# A nanobody against the helical face of a Nitrosomonadaceae toxin

The nanobody covered a mostly helical surface of a toxin from Nitrosomonadaceae. A tryptophan and several aliphatic side chains formed a hydrophobic patch there, bordered by acidic residues, a pair of alanines and a short strand.

Target sequence: MPAIYKRPLAQEDLIEIWEYIAADSIDRADAFIDIVDDKLRTLATQPGMGRTRDELMAELHSFPVGRYILFYELVTDGIALVRVLHSARDIPAQFAGE

Starting nanobody: QVQLVETGGGLVQTGGSLRLSCKASGRTDNIRVMGWFRQAPGKERDFVAKIIVAPDTITYADSVKGRFTISRDNASNMVYLLMNNLKPEDTAVYYCAAYTITVTESGRIIPERYWGQGTQVTVSS

Here is the predicted structure of the unmutated complex.
Amino acid sequence: MPAIYKRPLAQEDLIEIWEYIAADSIDRADAFIDIVDDKLRTLATQPGMGRTRDELMAELHSFPVGRYILFYELVTDGIALVRVLHSARDIPAQFAGE
Amino acid sequence: QVQLVETGGGLVQTGGSLRLSCKASGRTDNIRVMGWFRQAPGKERDFVAKIIVAPDTITYADSVKGRFTISRDNASNMVYLLMNNLKPEDTAVYYCAAYTITVTESGRIIPERYWGQGTQVTVSS
Repeated sequence: MPAIYKRPLAQEDLIEIWEYIAADSIDRADAFIDIVDDKLRTLATQPGMGRTRDELMAELHSFPVGRYILFYELVTDGIALVRVLHSARDIPAQFAGE
Repeated sequence: QVQLVETGGGLVQTGGSLRLSCKASGRTDNIRVMGWFRQAPGKERDFVAKIIVAPDTITYADSVKGRFTISRDNASNMVYLLMNNLKPEDTAVYYCAAYTITVTESGRIIPERYWGQGTQVTVSS
């Protein structure tokens, strides 16, 4: 099984999304975490399933999950989740340095 | 692990008030939600009120809006439920709940839920 890592910002993104969904339904918030983990397992074995996003960051890929987008990078022994962002956000701004 | 202890239940007449308290102890630093549920005889456990910790976001069940107020004291790890204008249909065992998020060494996000033992609230006609 290829490795699956979550960078610190991705962990924070998931916790924030969990809290946002939990305001409506804690069960749906828990389910979202499970859905993301399931998708990451699939992407780890088939990393080319995602859209290439080299315009945002080298080796970056994206894959949608509901209204959110998983952004992951290829690493030596698997994948690393970099961010999880709502599809309506200004995505380039989230990867731009200032 | 989180331990929850409820206090403040009792017998009260219709129109009366009670304040429930819940103290959280143990590993409280990863608590993300605290709340109250209730279970009337022969019924399932129903949501009453919850507070999302940081930023505080409060949600109530429709049946208690305007009558119940949830609040918390972060310094003491306490959550409170002030129940005003009580009705016989509010009679139930009231449970405190806490929801935690743990991040493992591998980065897995694990939500967990903890319950108190409950405190009885009885509203007489």

All structures and outcomes here were computed, and none was measured in an experiment. Numbering runs sequentially along each chain rather than by an antibody scheme. Each design was made from the best design so far, and residues belong to the binder unless marked as the target's.

## CDR3 beside the target's tryptophan

The first design combined two CDR3 changes, Y to L at position 99 and S to A at position 106. Y99 had rested against target I26, while S106 only grazed target I4. The binder was predicted to fall far short of the starting design. No reliable pose emerged, so the loss could not be traced to a contact or to either change alone.

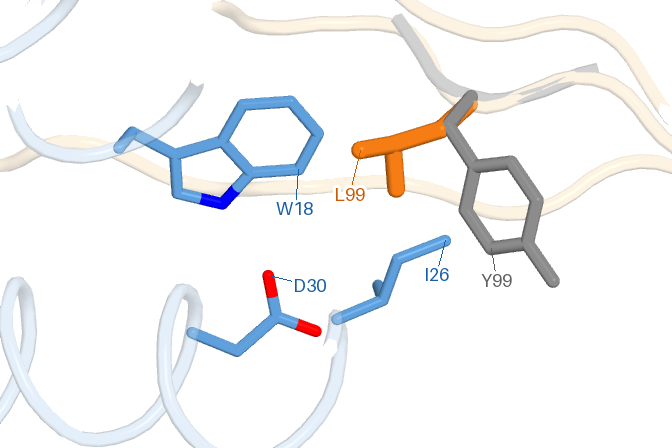
Y to L at position 99, laid onto the earlier pose, with the old side chain in gray, the new one in orange and target W18, I26 and D30 in blue. These views use one predicted model apiece and draw its polar contacts as dashes; the text counts only contacts that most of the models share.

Next came P to L at position 111, where the proline lay against target W18 and D30. When this was modeled, the complex was greatly destabilized. The binder could not be placed with confidence. Proline is compact and restricts the backbone, so it may have held CDR3 in a shape that fitted the tryptophan.

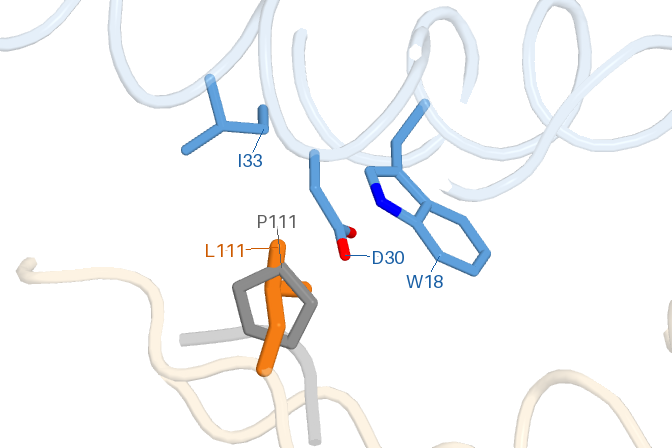
P to L at position 111, with target W18, D30 and I33.

Y to Q at position 99 replaced the ring touching target I26 with a flexible amide. Predicted affinity for the target worsened. Q99 touched target W18 and I26 and hydrogen-bonded to target D30. R32 also reached target W18 and R113 formed a salt bridge with target D30, while P111 lost target W18. These mostly added contacts did not explain the decline.

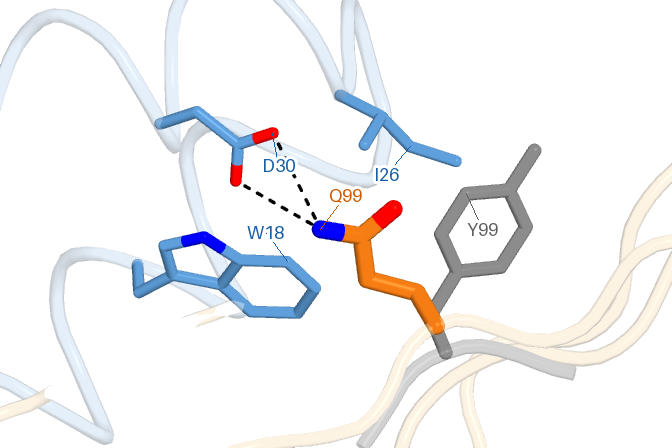
Y to Q at position 99, with target W18, I26 and D30.

Y to D at position 99 put a short acidic side chain in place of the same ring. This left the nanobody a stronger predicted binder, and the change was carried forward. D99 lay against target W18 and I26, and R32 gained contact with target W18. Unlike glutamine, aspartate left P111 on the tryptophan, although the contacts gave no firm reason for its advantage.

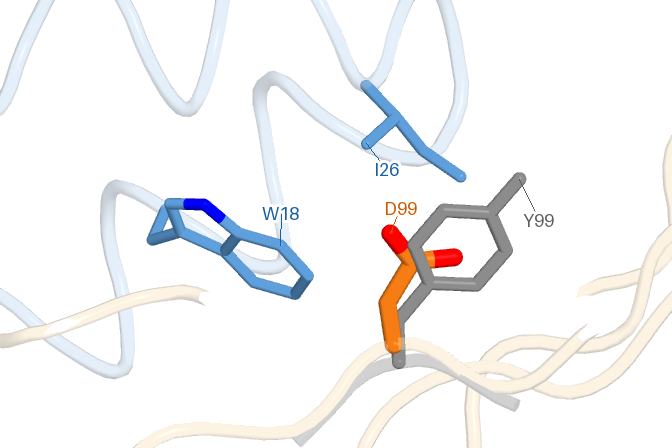
Y to D at position 99, with target W18 and I26.

## The loops along the central helix

I to V at position 52 trimmed a CDR2 side chain that sat on target E19, A22 and A23. After this change, the binder was expected to match the best design so far in affinity. Valine reached the same residues, suggesting that the extra methyl group mattered little. Isoleucine stayed.

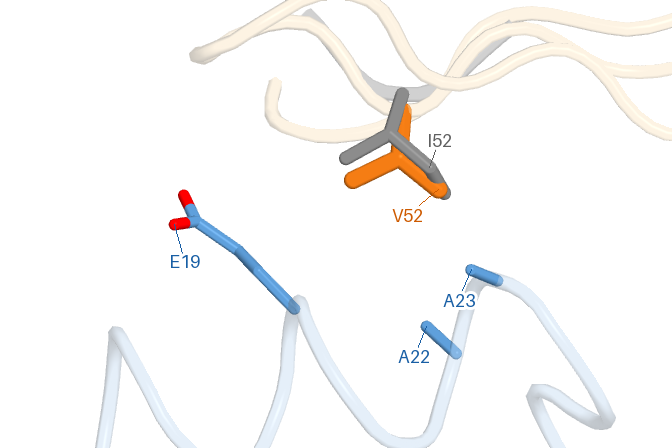
I to V at position 52, with target E19, A22 and A23.

P to L at position 111 was then tried with D99 present, again removing the proline from target W18 and D30. In the prediction, the binder underperformed the best design so far by a wide margin. The pose shifted, placing L111 against target I15, W18 and I33. R32 and V33 both lost target W18, V33 moved onto target I15 and E19, and K50 took over the salt bridge to target E19 from R32. The bulkier leucine apparently could not fit without displacing the other loops.

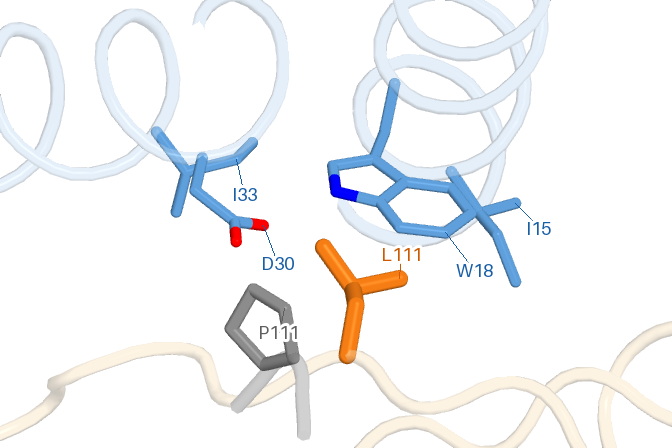
P to L at position 111, with target I15, W18, D30 and I33.

N to D at position 30 altered a CDR1 residue that had no lasting contact with the target. The modeled complex was essentially unaffected, and the change was not kept. The aspartate also stayed clear of the target, probably too far away for its charge to matter.

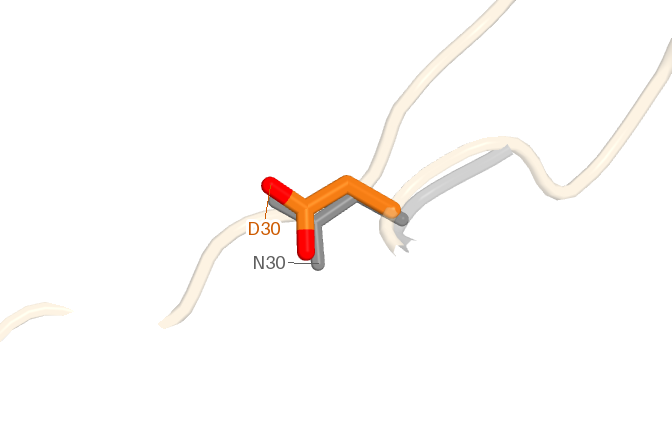
N to D at position 30, with no target residue near enough to be drawn.

## The hydrophobic patch and the CDR2 flank

One design paired P to L at position 55, in CDR2, with I to L at position 109, in CDR3. P55 had made no stable contact, whereas I109 touched target Q11, L14 and I33. Predicted affinity improved, and both changes joined D99 in the best design so far.

L55 now leaned on target E19, and L109 covered target L14 and I33. R32 added packing against target I15 and E19, while P111 lost target W18. Leucine at 55 plausibly extended the interface over the glutamate's methylene groups, but this design did not separate the two changes.

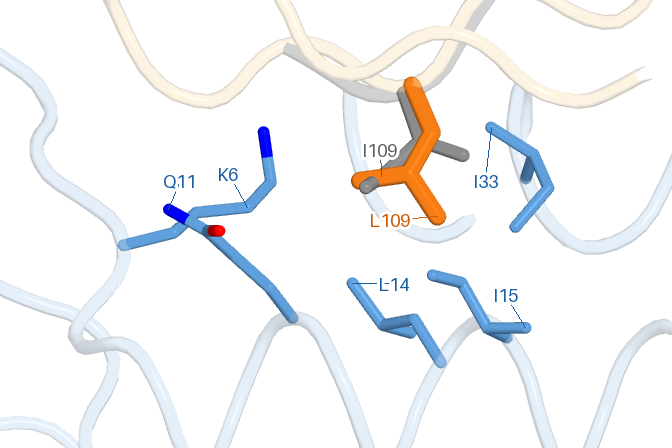
I to L at position 109, with target K6, Q11, L14, I15 and I33.

I to V at position 52 was next combined with L to K at position 109. I52 had touched target E19, A22 and A23, and L109 target L14 and I33. The pair left a far weaker predicted binder, with no dependable pose. Since valine had been tolerated alone, lysine was the likelier cause: burying a charge against hydrophobic side chains is costly.

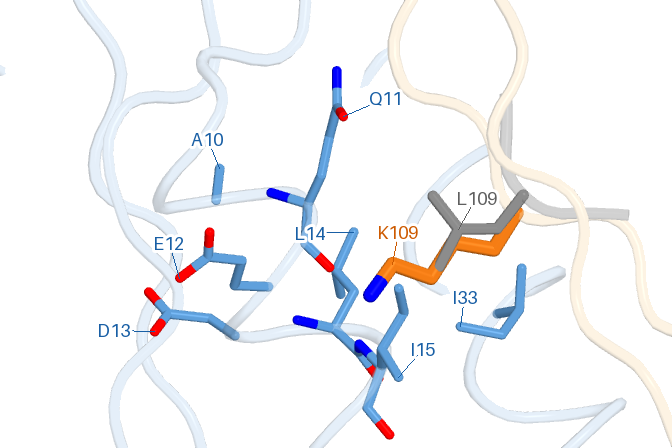
L to K at position 109, laid onto the earlier pose, with target residues including Q11, L14, I15 and I33.

K to E at position 50, in CDR2, came with L to V at position 109. K50 had hydrogen-bonded to the backbone of target A22 and rested on target A23, while L109 spanned target L14 and I33. After these changes, the binder showed a large loss in computed affinity.

E50 only brushed target A22, A23 and I26, and V109 held target L14 alone. G107 lost its backbone hydrogen bond to target K6 and R32 its packing on target I15 and E19, though P111 regained target W18. Either change could have hurt, since glutamate cannot donate lysine's hydrogen bond and valine has less reach than leucine.

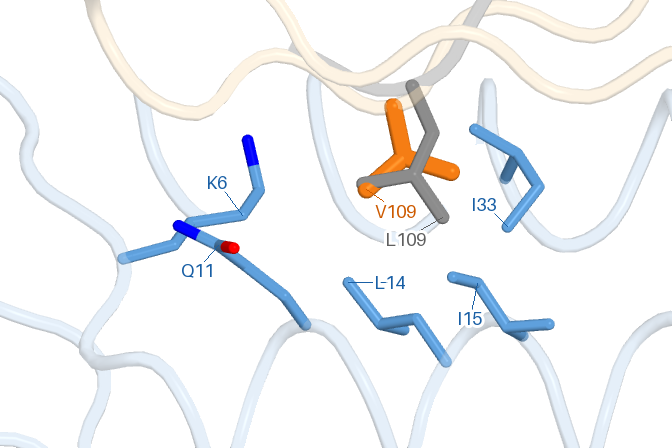
L to V at position 109, with target K6, Q11, L14, I15 and I33.

S to T at position 106 accompanied L to N at position 109. S106 had skimmed target I4, Y5 and K6, with L109 lying on target L14 and I33. The binder was predicted to perform far below the best design so far. T106 grazed only target I4, and N109 traded the hydrophobic contacts for a hydrogen bond to target Q11. That bond was probably poor compensation for uncovering the patch.

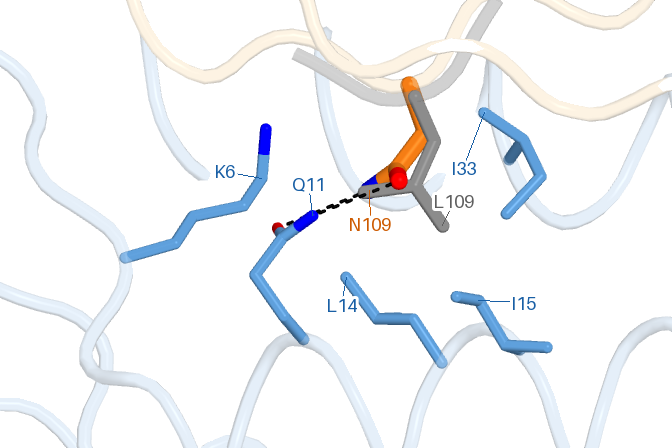
L to N at position 109, with target K6, Q11, L14, I15 and I33.

## The strand and the alanine pair

G to E at position 107 added a side chain where the CDR3 backbone hydrogen-bonded to target K6. When it was modeled, the complex was about as stable as before, and glycine was retained. E107 preserved that bond, made another to the backbone of target K6 and touched target Y5. The cost of partly desolvating a carboxylate may have offset these additions.

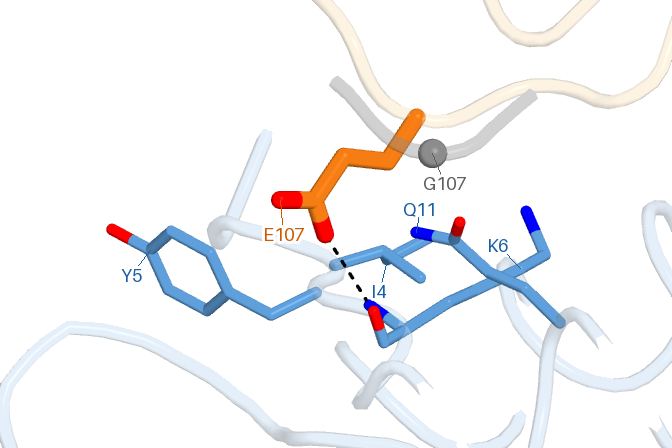
G to E at position 107, with target I4, Y5, K6 and Q11.

T to I at position 57 replaced a CDR2 residue in glancing contact with target A23. Predicted affinity was maintained, and the change was not adopted. I57 settled against that alanine, but probably buried too little extra surface to matter.

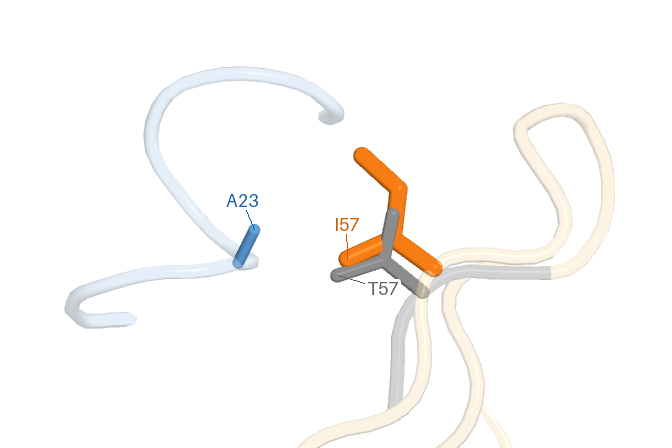
T to I at position 57, with target A23.

## Across the helical face

R to L at position 32, in CDR1, was paired with I to W at position 101, in CDR3. R32 had lain across target I15, W18 and E19, forming a salt bridge with the glutamate, and I101 had touched target I15 and W18. Together the changes left a much weaker binder in the prediction. No trustworthy pose was found. Losing the salt bridge, crowding the helix with an indole ring, or both could have been responsible.

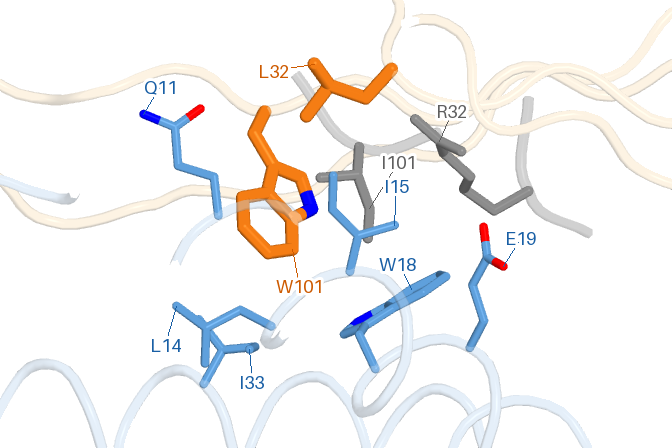
R to L at position 32 and I to W at position 101, with target residues including I15, W18 and E19.

I to V at position 52 was also tried with V to I at position 53. I52 had contacted target E19, A22 and A23, while V53 had no consistent partner. After both changes, expected affinity was on a par with the best design so far, and neither was kept. V52 held target E19 and A23 but lost target A22, and I53 stayed off the target. Small aliphatic swaps seemed tolerable here.

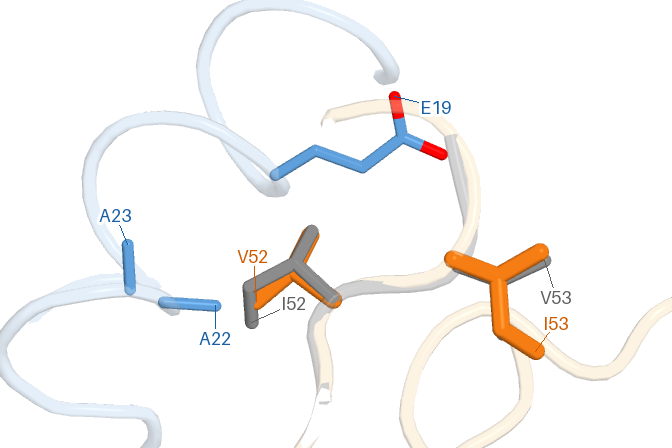
I to V at position 52 and V to I at position 53, with target E19, A22 and A23.

S to G at position 106 was combined with L to I at position 109. The serine had lightly touched the target's strand, and the leucine had covered target L14 and I33. The binder was predicted to perform like the best design so far, which stayed in place.

G106 grazed target I4, and I109 kept both hydrophobic contacts. P111 regained target W18, while R32 lost its packing on target I15 and E19. Either isomer appeared to suit position 109, hinting that the earlier gain owed more to L55, though the glycine clouded the comparison.

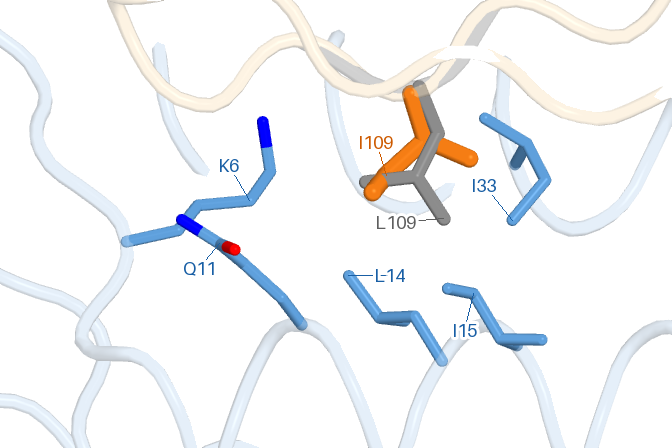
L to I at position 109, with target K6, Q11, L14, I15 and I33.

D to H at position 99 replaced the aspartate, which by then touched only target I26. The stability of the modeled complex was little changed, and D99 stayed. Histidine made the same contact, suggesting that a negative charge was not required.

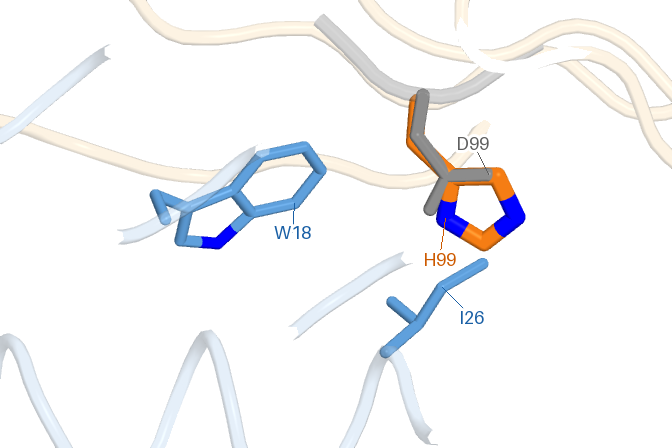
D to H at position 99, with target W18 and I26.

## The whole interface

The best design overall carried P to L at position 55, Y to D at position 99 and I to L at position 109. It was predicted to bind far better than the starting nanobody, and its interface was modeled with confidence.

Final nanobody: QVQLVETGGGLVQTGGSLRLSCKASGRTDNIRVMGWFRQAPGKERDFVAKIIVALDTITYADSVKGRFTISRDNASNMVYLLMNNLKPEDTAVYYCAADTITVTESGRLIPERYWGQGTQVTVSS

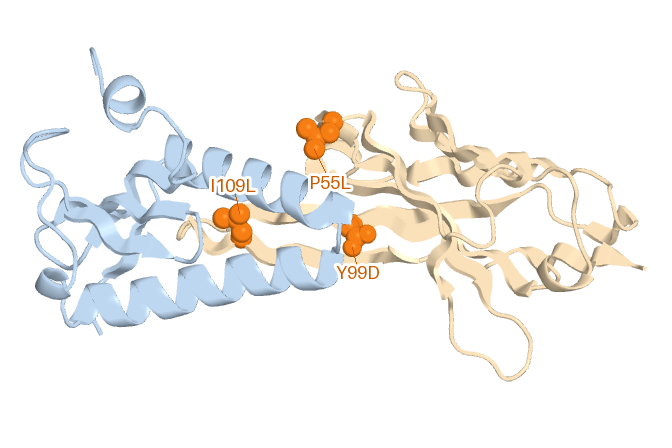
The final complex, with the target in pale blue, the binder in pale orange and the side chains that differ from the start as orange spheres.

The predictions favored leucine or isoleucine at position 109 to span target L14 and I33, and proline at 111 beside target D30. At 99, next to target I26, they preferred aspartate or histidine to tyrosine or glutamine. The best designs also kept R32 paired with target E19, I101 on target I15 and W18, and K50 bonded to the backbone of target A22, although none of these was changed alone. Aliphatic residues at 52 and 55 suited the surface around target E19, while extra contacts from 57 and 107 brought no clear benefit.

The predictions argued against leucine at 111 and, from paired changes, against charged, polar or shorter side chains at 109. Leucine at 32 or 99, glutamate at 50 and tryptophan at 101 also warranted caution, as each appeared only in a pair with a large predicted loss.